Editing an antibody Fv against a RelE/ParE family toxin

Our target is a type II toxin-antitoxin system RelE/ParE family toxin from Sphingomonas adhaesiva.

Target sequence: MYRDGLERHGVDQAEAYAAGFWETVAFLADFPRAARLRQEVDPPVRAHPYRSHLIVYEIEEDGIAILRIPHAREVWAAD

Starting Fv, numbered sequentially along each chain: VH: EVQLVQSGAEVKKPGESLKISCKGSGYTFTNSYIGWVRQMPGKGLEWMGFIYPEDSKTNYAPSFQGQVTISADKSISTAYLQWSSLKASDTAMYYCAREDVEEPYPMYDSWGQGTLVTVSS VL: DIQMTQSPSSLSASVGDRVTITCRASQSINDFLAWYQQKPGKAPKLLIYAASSLQSGVPSRFSGSGSGTDFTLTISSLQPEDFATYYCQQLHSRFYTFGQGTKVEIK

A model of the two together, with the target as the first chain:
């Protein structure tokens, strides 16, 4: 029973993470200017943290284009 | 200078409609989200939602969804908060606030002076 | 929904005291936190944005710190004009939320 509880708990955490991610993407698609503007890159991009990652995107006419999703500890360089 | 000027105080009866306004000046009105914040007498600040005036897309706090209407007329740099049927519990101070979408971080850097709405029998 | 909890709800302090107000988020908001000051009968005024950045025109005795879930507003030397209610606000999620406020009274 304890082992079953841990396996179920791990699956529930993964489902919650995925649901939260897509909710965040939907929020950014609806209100793409609410995220931090990163002017140190050319062209400037928007970046919004979700858990341990950053959602890096640019604004399009009818939504957003996700460019990458680096881990928050990664340096995505300004060089 | 950025300014948000709100319409004057209102005294209403339950069941009446109301539309209050927030006029922005000193900046490009469509370069912001305009938020609405309620403060009931003696209570804290409650975020109600915001609008992007450029496309009129609205974002409501769940407790206010369906309770009020947020709108904007970008041609006159004005946002609105509207009730179709006021309740006594709508008695509060209402603030508008600006979030500049060209700033690197979100914040409400400018606030209107507030509109006091009193709803009593 | 992200809940913001301020502590304490109220405090009394003397002019010159160091005052510390805390704000805790129910889940990580990174540094998407603002602090506001509100005096009776007035609109709120932005003090701190991005958790620690001082707004233009705000006295340097105000400072903010924290990231993730735990945040602090500090007034290094309390002045008579700092007699007000202070609010934190998260601007990370779809629904922005305020803390319940901290009333600072001068003894």
């Amino acid at each position: 029973m304890y082992r079953d509880g841990l396996e179920r708990h791990g699956v529930d955490q993964a489902e919650a993470y995925a649901a939260g991610f897509w909710e965040t993407v939907a929020f950014l698609a609806d209100f793409p200017r609410a995220a931090r503007l990163r002017q140190e890159v050319d062209p400037p991009v928007r970046a919004h943290p979700y858990r341990s990652h950053l959602i890096v995107y640019e604004i399009e006419e009818d939504g957003i284009a996700i460019l990458r999703i680096p881990h928050a500890r990664e340096v995505w360089a300004a060089d | 200078e950025v300014q948000l000027v709100q319409s004057g105080a209102e005294v209403k009866k339950p069941g009446e409609s109301l539309k209050i306004s927030c006029k922005g000046s000193g900046y490009t009105f469509t370069n912001s989200y305009i938020g609405w914040v309620r403060q009931m007498p003696g209570k804290g600040l409650e975020w109600m939602g915001f609008i992007y005036p450029e496309d009129s897309k609205t974002n409501y706090a769940p407790s206010f969804q369906g309770q009020v209407t947020i709108s904007a007329d970008k041609s006159i740099s004005t946002a609105y908060l509207q009730w179709s049927s006021l309740k006594a519990s709508d008695t509060a101070m209402y603030y508008c606030a600006r979030e500049d979408v060209e700033e690197p971080y979100p914040m409400y850097d400018s606030w209107g002076q507030g509109t006091l709405v009193t709803v009593s029998s | 929904d992200i809940q913001m909890t301020q502590s304490p709800s109220s405090l009394s302090a003397s002019v010159g005291d160091r005052v510390t107000i805390t704000c805790r988020a129910s889940q990580s908001i990174n540094d998407f936190l603002a602090w506001y000051q509100q005096k009776p009968g007035k609109a709120p005024k932005l003090l701190i944005y991005a958790a620690s950045s001082l707004q233009s025109g705000v006295p340097s005795r105000f400072s903010g710190s924290g990231s993730g879930t735990d945040f602090t507003l500090t007034i290094s030397s309390l002045q008579p004009e700092d007699f007000a209610t202070y609010y934190c606000q998260q601007l990370h999620s779809r629904f922005y939320t305020f803390g319940q406020g901290t009333k600072v009274e001068i003894k």

All the structures and binding outcomes here come from prediction, not measurement.

We build heavy F50S from the starting Fv, our template until a design outranks it, and the result is predicted to be a far weaker binder. Heavy F50, in CDR-H2, lies against target F31, ring against ring. The serine version has no reliable pose, so we cannot read its contacts, but such a small polar group probably leaves that phenylalanine poorly covered.

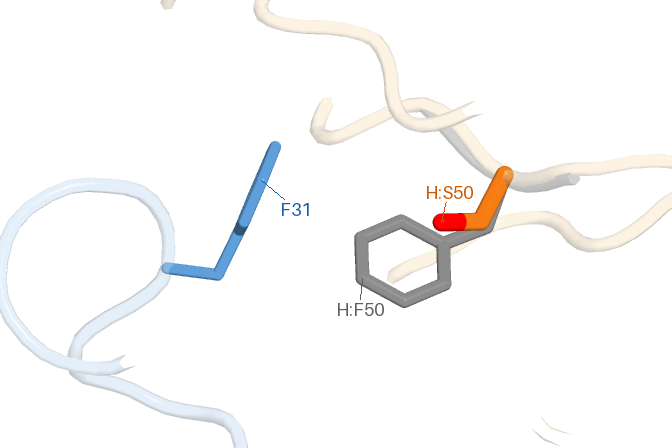
Heavy F50S is overlaid on the template's pose beside target F31, with the old side chain gray, the new one orange and the target blue. Dashes in these pictures mark polar contacts in a single prediction; the text counts only contacts that most of the models share.

With light R94N, the modelled association deteriorates sharply. This CDR-L3 arginine reaches a target helix, where it hydrogen-bonds to the A26 backbone, rests on F27 and forms a salt bridge with D30. Asparagine is shorter and uncharged, which may be why no convincing complex emerges.

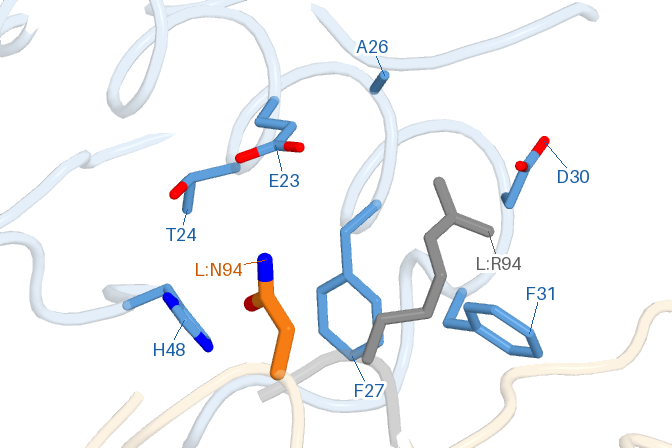
Light R94N is shown with target A26, F27 and D30.

For heavy E99W, predicted affinity goes down. The CDR-H3 glutamate only grazes target R33 and A34, whereas tryptophan settles against A34. Heavy F50 also gains contact with target F27, and light F32 with target R36. But heavy Y52 loses its hydrogen bond to target R33, light N30 leaves target P49, and light F32 leaves target H48. The bulky ring seems to win local packing by unsettling its neighbours.

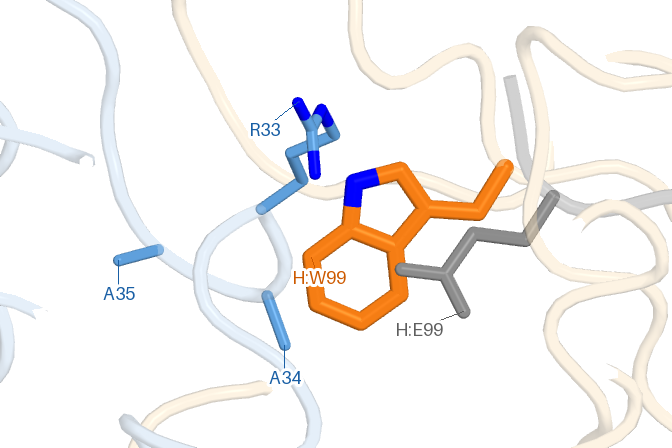
Heavy E99W is shown with target R33, A34 and A35.

As a result of heavy Y33Q, computed affinity falls steeply. This CDR-H1 tyrosine packs along the target loop at F31, R33 and A34 and hydrogen-bonds to the backbone of F31 and R33. With glutamine, the placement of the Fv becomes uncertain. An amide can make hydrogen bonds, but presumably cannot stand in for a broad, rigid ring that holds a hydroxyl in position.

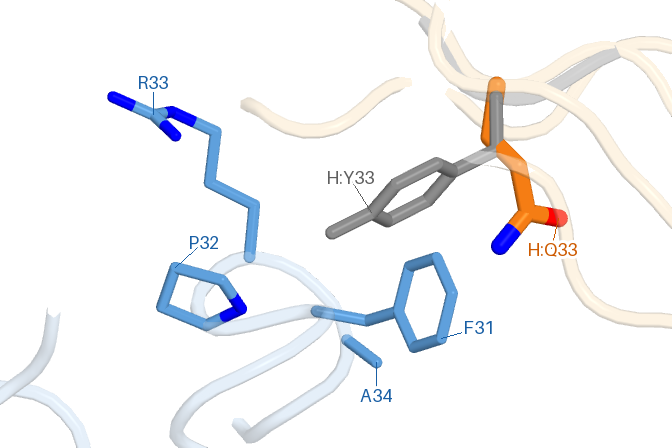
Heavy Y33Q is laid onto the template's pose near target F31, R33 and A34.

Light H92N and light Y96M together are expected to lower affinity greatly. Both sit in CDR-L3. Light H92 leans on target H48, bonds to it through its own backbone, and also hydrogen-bonds to the target P49 backbone, while light Y96 merely brushes target A34. The pair gives no dependable pose. Losing the histidine is the obvious suspect, but we cannot separate the edits.

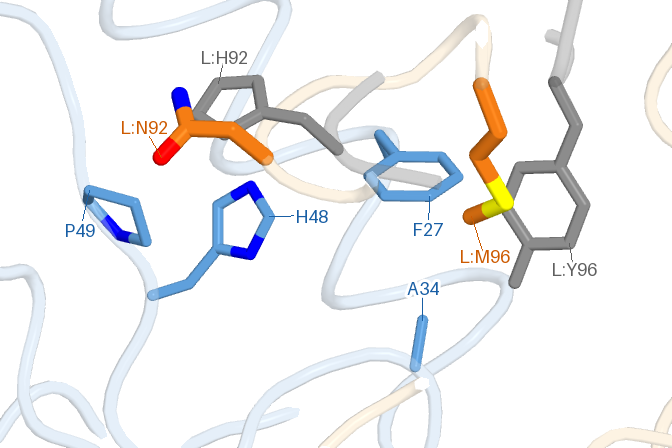
Light H92N and light Y96M appear with target A34, H48 and P49.

The heavy V101Y design, made from the same template, comes out as a much weaker predicted binder. This CDR-H3 valine sits against target R33, and its backbone hydrogen-bonds to target R46. Tyrosine leaves the docking unresolved, perhaps because a large ring cannot fit while the backbone stays in place.

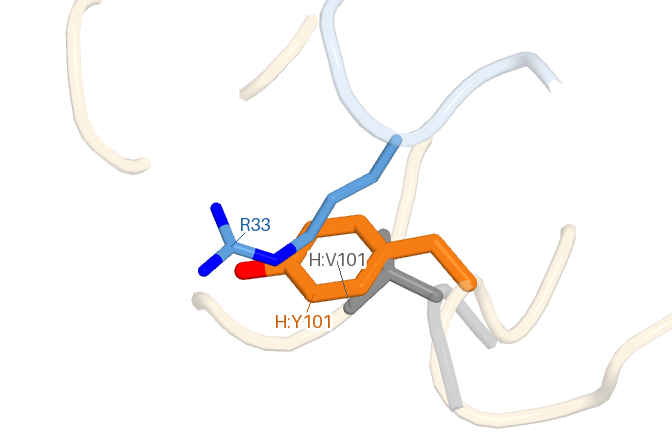
Heavy V101Y is shown beside target R33.

With heavy E54A and light F95P, modelled binding seems to deteriorate badly, and no trustworthy pose is found. Neither original residue, in CDR-H2 and CDR-L3 respectively, touches the target consistently, so contacts do not explain this. Proline might reshape the loop next to light R94, or the lost negative charge might matter near target arginines, but both are guesses.

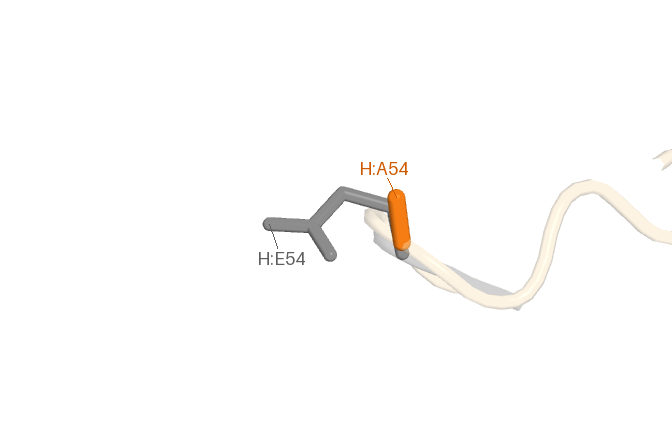
Heavy E54A is overlaid on the template's pose, with no target residue near enough to draw.

For heavy K57I, the affinity prediction points far down. The CDR-H2 lysine lies along target D30 and F31 and pairs its charge with D30. Isoleucine gives no settled complex. It keeps hydrocarbon surface but gives up length and charge, suggesting that hydrophobic packing alone is not enough here.

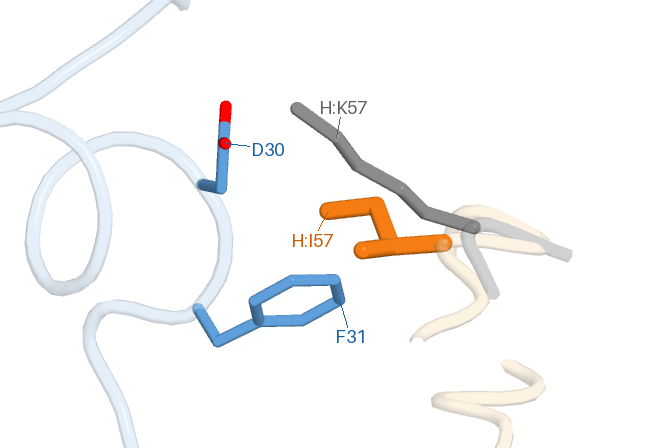
Heavy K57I is laid onto the template's pose beside target D30 and F31.

Light R94I brings a large decrease in predicted affinity, with no credible pose. Isoleucine could in principle cover target F27, but its side chain can neither bond to the A26 backbone nor balance the charge of D30. Polar and nonpolar replacements now fare alike, which points toward arginine's reach and charge.

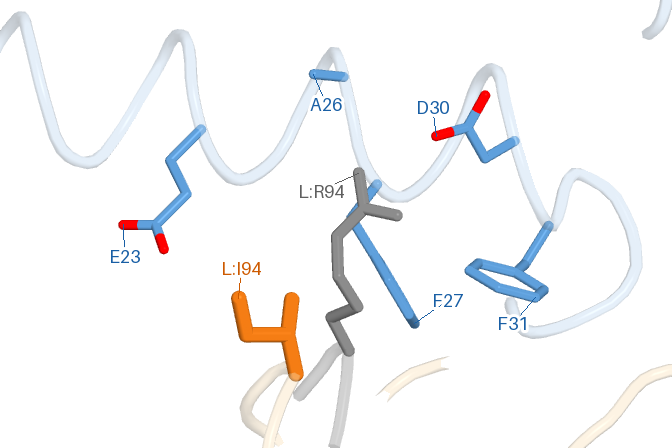
Light R94I is shown with target A26, F27 and D30.

Heavy Y33M combined with light H92F is expected to weaken binding severely, and the Fv cannot be placed with confidence. Methionine lacks the hydroxyl that engages the backbone of target F31 and R33. Phenylalanine keeps a ring for target H48, but has no nitrogen to bond with the P49 backbone. Either loss could be responsible.

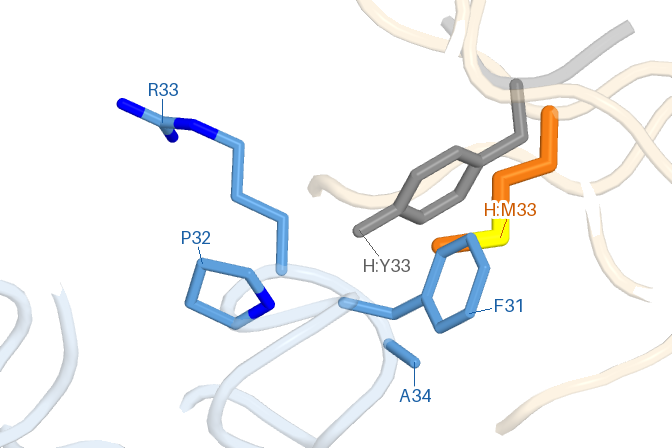
Heavy Y33M is shown with target F31, R33 and A34.

Built from the template, light A50S is predicted to be the stronger binder. At this CDR-L2 position, neither alanine nor serine makes a lasting contact with the target, so the contacts offer no explanation for why a small added hydroxyl helps. We carry the serine forward, and this design becomes the template.

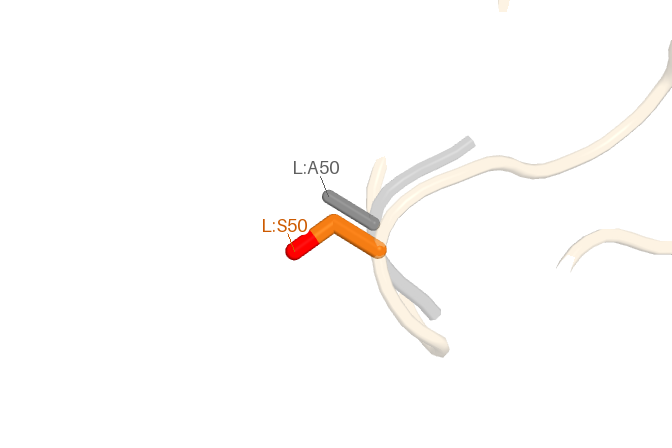
Light A50S is shown, with no target residue close enough to include.

With heavy P104Q and heavy P106I, the computed association improves. Both are in CDR-H3. Heavy P104 makes a backbone-to-backbone hydrogen bond with target L37, while the glutamine only skims target R36, L37 and E40. Heavy P106 hardly reaches target A34, whereas isoleucine presses against target R36. That arginine also gains hydrogen bonds from light S50 and the light D31 backbone, although light H92 and R94 lose theirs to the backbones of target P49 and A26, respectively.

Removing the prolines may let the loop rearrange so that target R36 is better enclosed. We cannot credit either edit alone, and both join light A50S in the template.

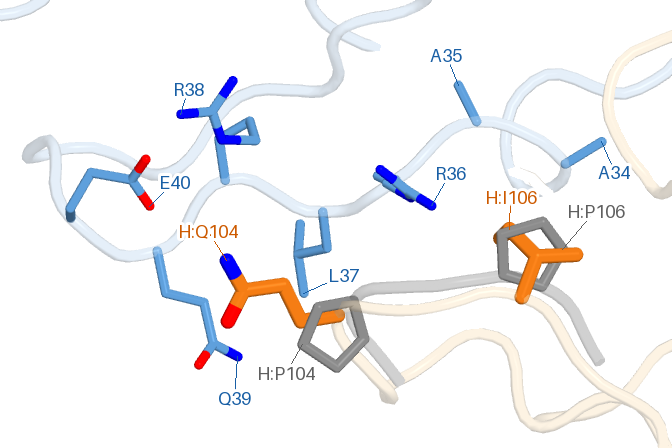
Heavy P104Q and heavy P106I appear with target A34, R36, L37 and E40.

For heavy Y33R, predicted affinity drops a long way, and no stable placement appears. The tyrosine's packing and backbone bonds along target F31 to A34 are again at stake. Arginine would also put a positive charge beside target R33, but what it shares with glutamine and methionine is the lack of an aromatic ring and its hydroxyl, the likelier common cause.

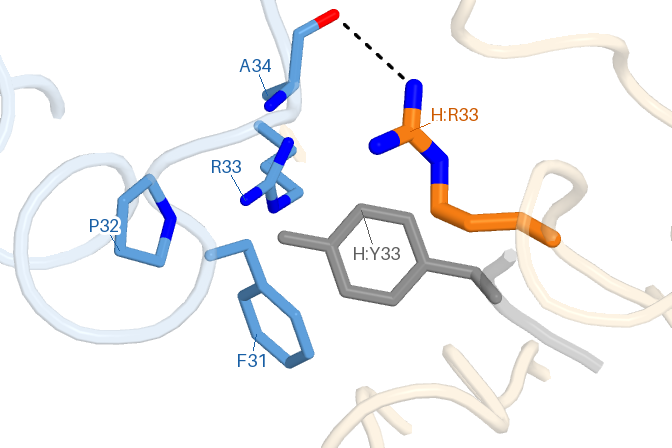
Heavy Y33R is shown with target F31, R33 and A34.

As a result of light R94Y, modelled affinity decreases greatly. This time we can read the contacts. Tyrosine keeps the packing on target F27 and adds T24, and heavy I106 reaches target A35. However, the salt bridge to target D30 is gone, and heavy K57 no longer packs against that aspartate. All the replacements tried at light 94 remove the positive charge, and extra packing apparently cannot repay it.

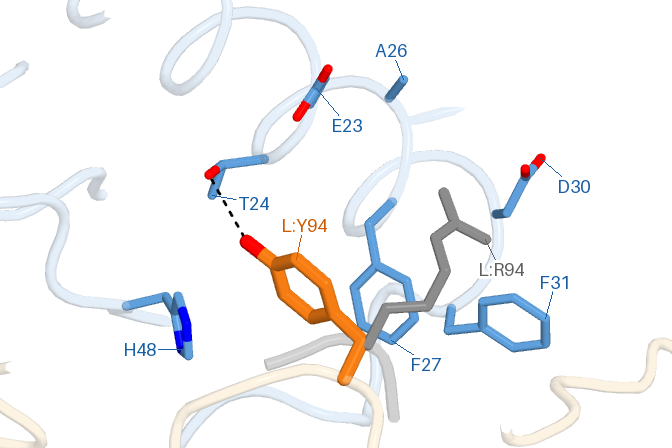
Light R94Y is shown with target T24, F27 and D30.

Light F32M is expected to raise affinity for the target. In the template, this CDR-L1 phenylalanine touches target R36, H48 and P49, and methionine keeps only H48 and P49. Heavy Y105 also loses its packing on target R36, and light D31 its backbone bond to it. In exchange, heavy K57 hydrogen-bonds to the target D30 backbone, light N30 to the target R51 backbone, and heavy I106 packs against target A35. A slimmer, flexible side chain may let the surrounding loops seat better. We keep this edit.

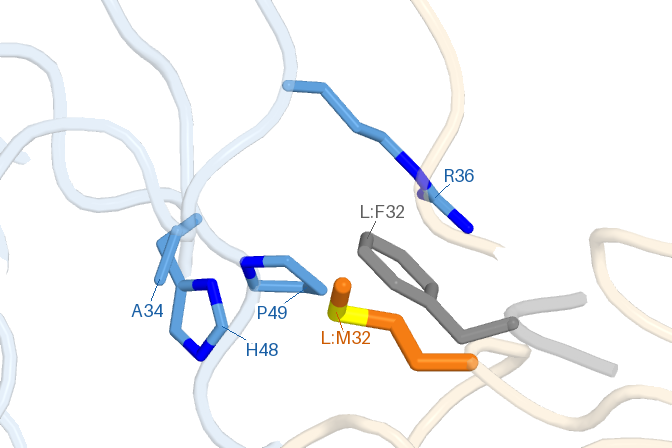
Light F32M is shown with target R36, H48 and P49.

The best design overall therefore carries heavy P104Q and P106I with light A50S and F32M. It is predicted to bind far better than the starting Fv, with a confidently modelled interface.

Final sequence: VH: EVQLVQSGAEVKKPGESLKISCKGSGYTFTNSYIGWVRQMPGKGLEWMGFIYPEDSKTNYAPSFQGQVTISADKSISTAYLQWSSLKASDTAMYYCAREDVEEQYIMYDSWGQGTLVTVSS VL: DIQMTQSPSSLSASVGDRVTITCRASQSINDMLAWYQQKPGKAPKLLIYSASSLQSGVPSRFSGSGSGTDFTLTISSLQPEDFATYYCQQLHSRFYTFGQGTKVEIK

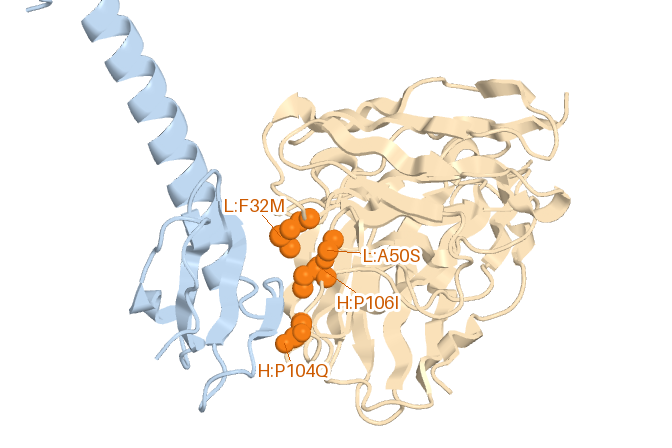
The whole final complex has the target in pale blue, the binder in pale orange and the changed side chains as orange spheres.

So what does this target want? At its F31 to A34 loop, the predictions favor aromatic cover from heavy Y33 and F50, with the tyrosine's hydroxyl bonding to the target backbone. Heavy Y52 and a compact heavy V101 hold target R33. Around target D30, they favor long, positive side chains at heavy 57 and light 94.

Along target A34 to R36, the favored design places a hydrophobic heavy I106, while light S50 gives target R36 a hydrogen bond and light D31 gives it a salt bridge. Heavy E103 supplies the backbone bond to target L37. At target H48 and P49, a flexible light M32 is preferred, beside light H92, which is only ever replaced in paired edits but seems worth keeping.

The predictions argue against stripping the rings from heavy 33 or 50, neutralizing the partners of target D30, or forcing large aromatics into heavy 99 or 101. The computed gains come from retaining those anchors and adjusting the loops around target R36 and H48.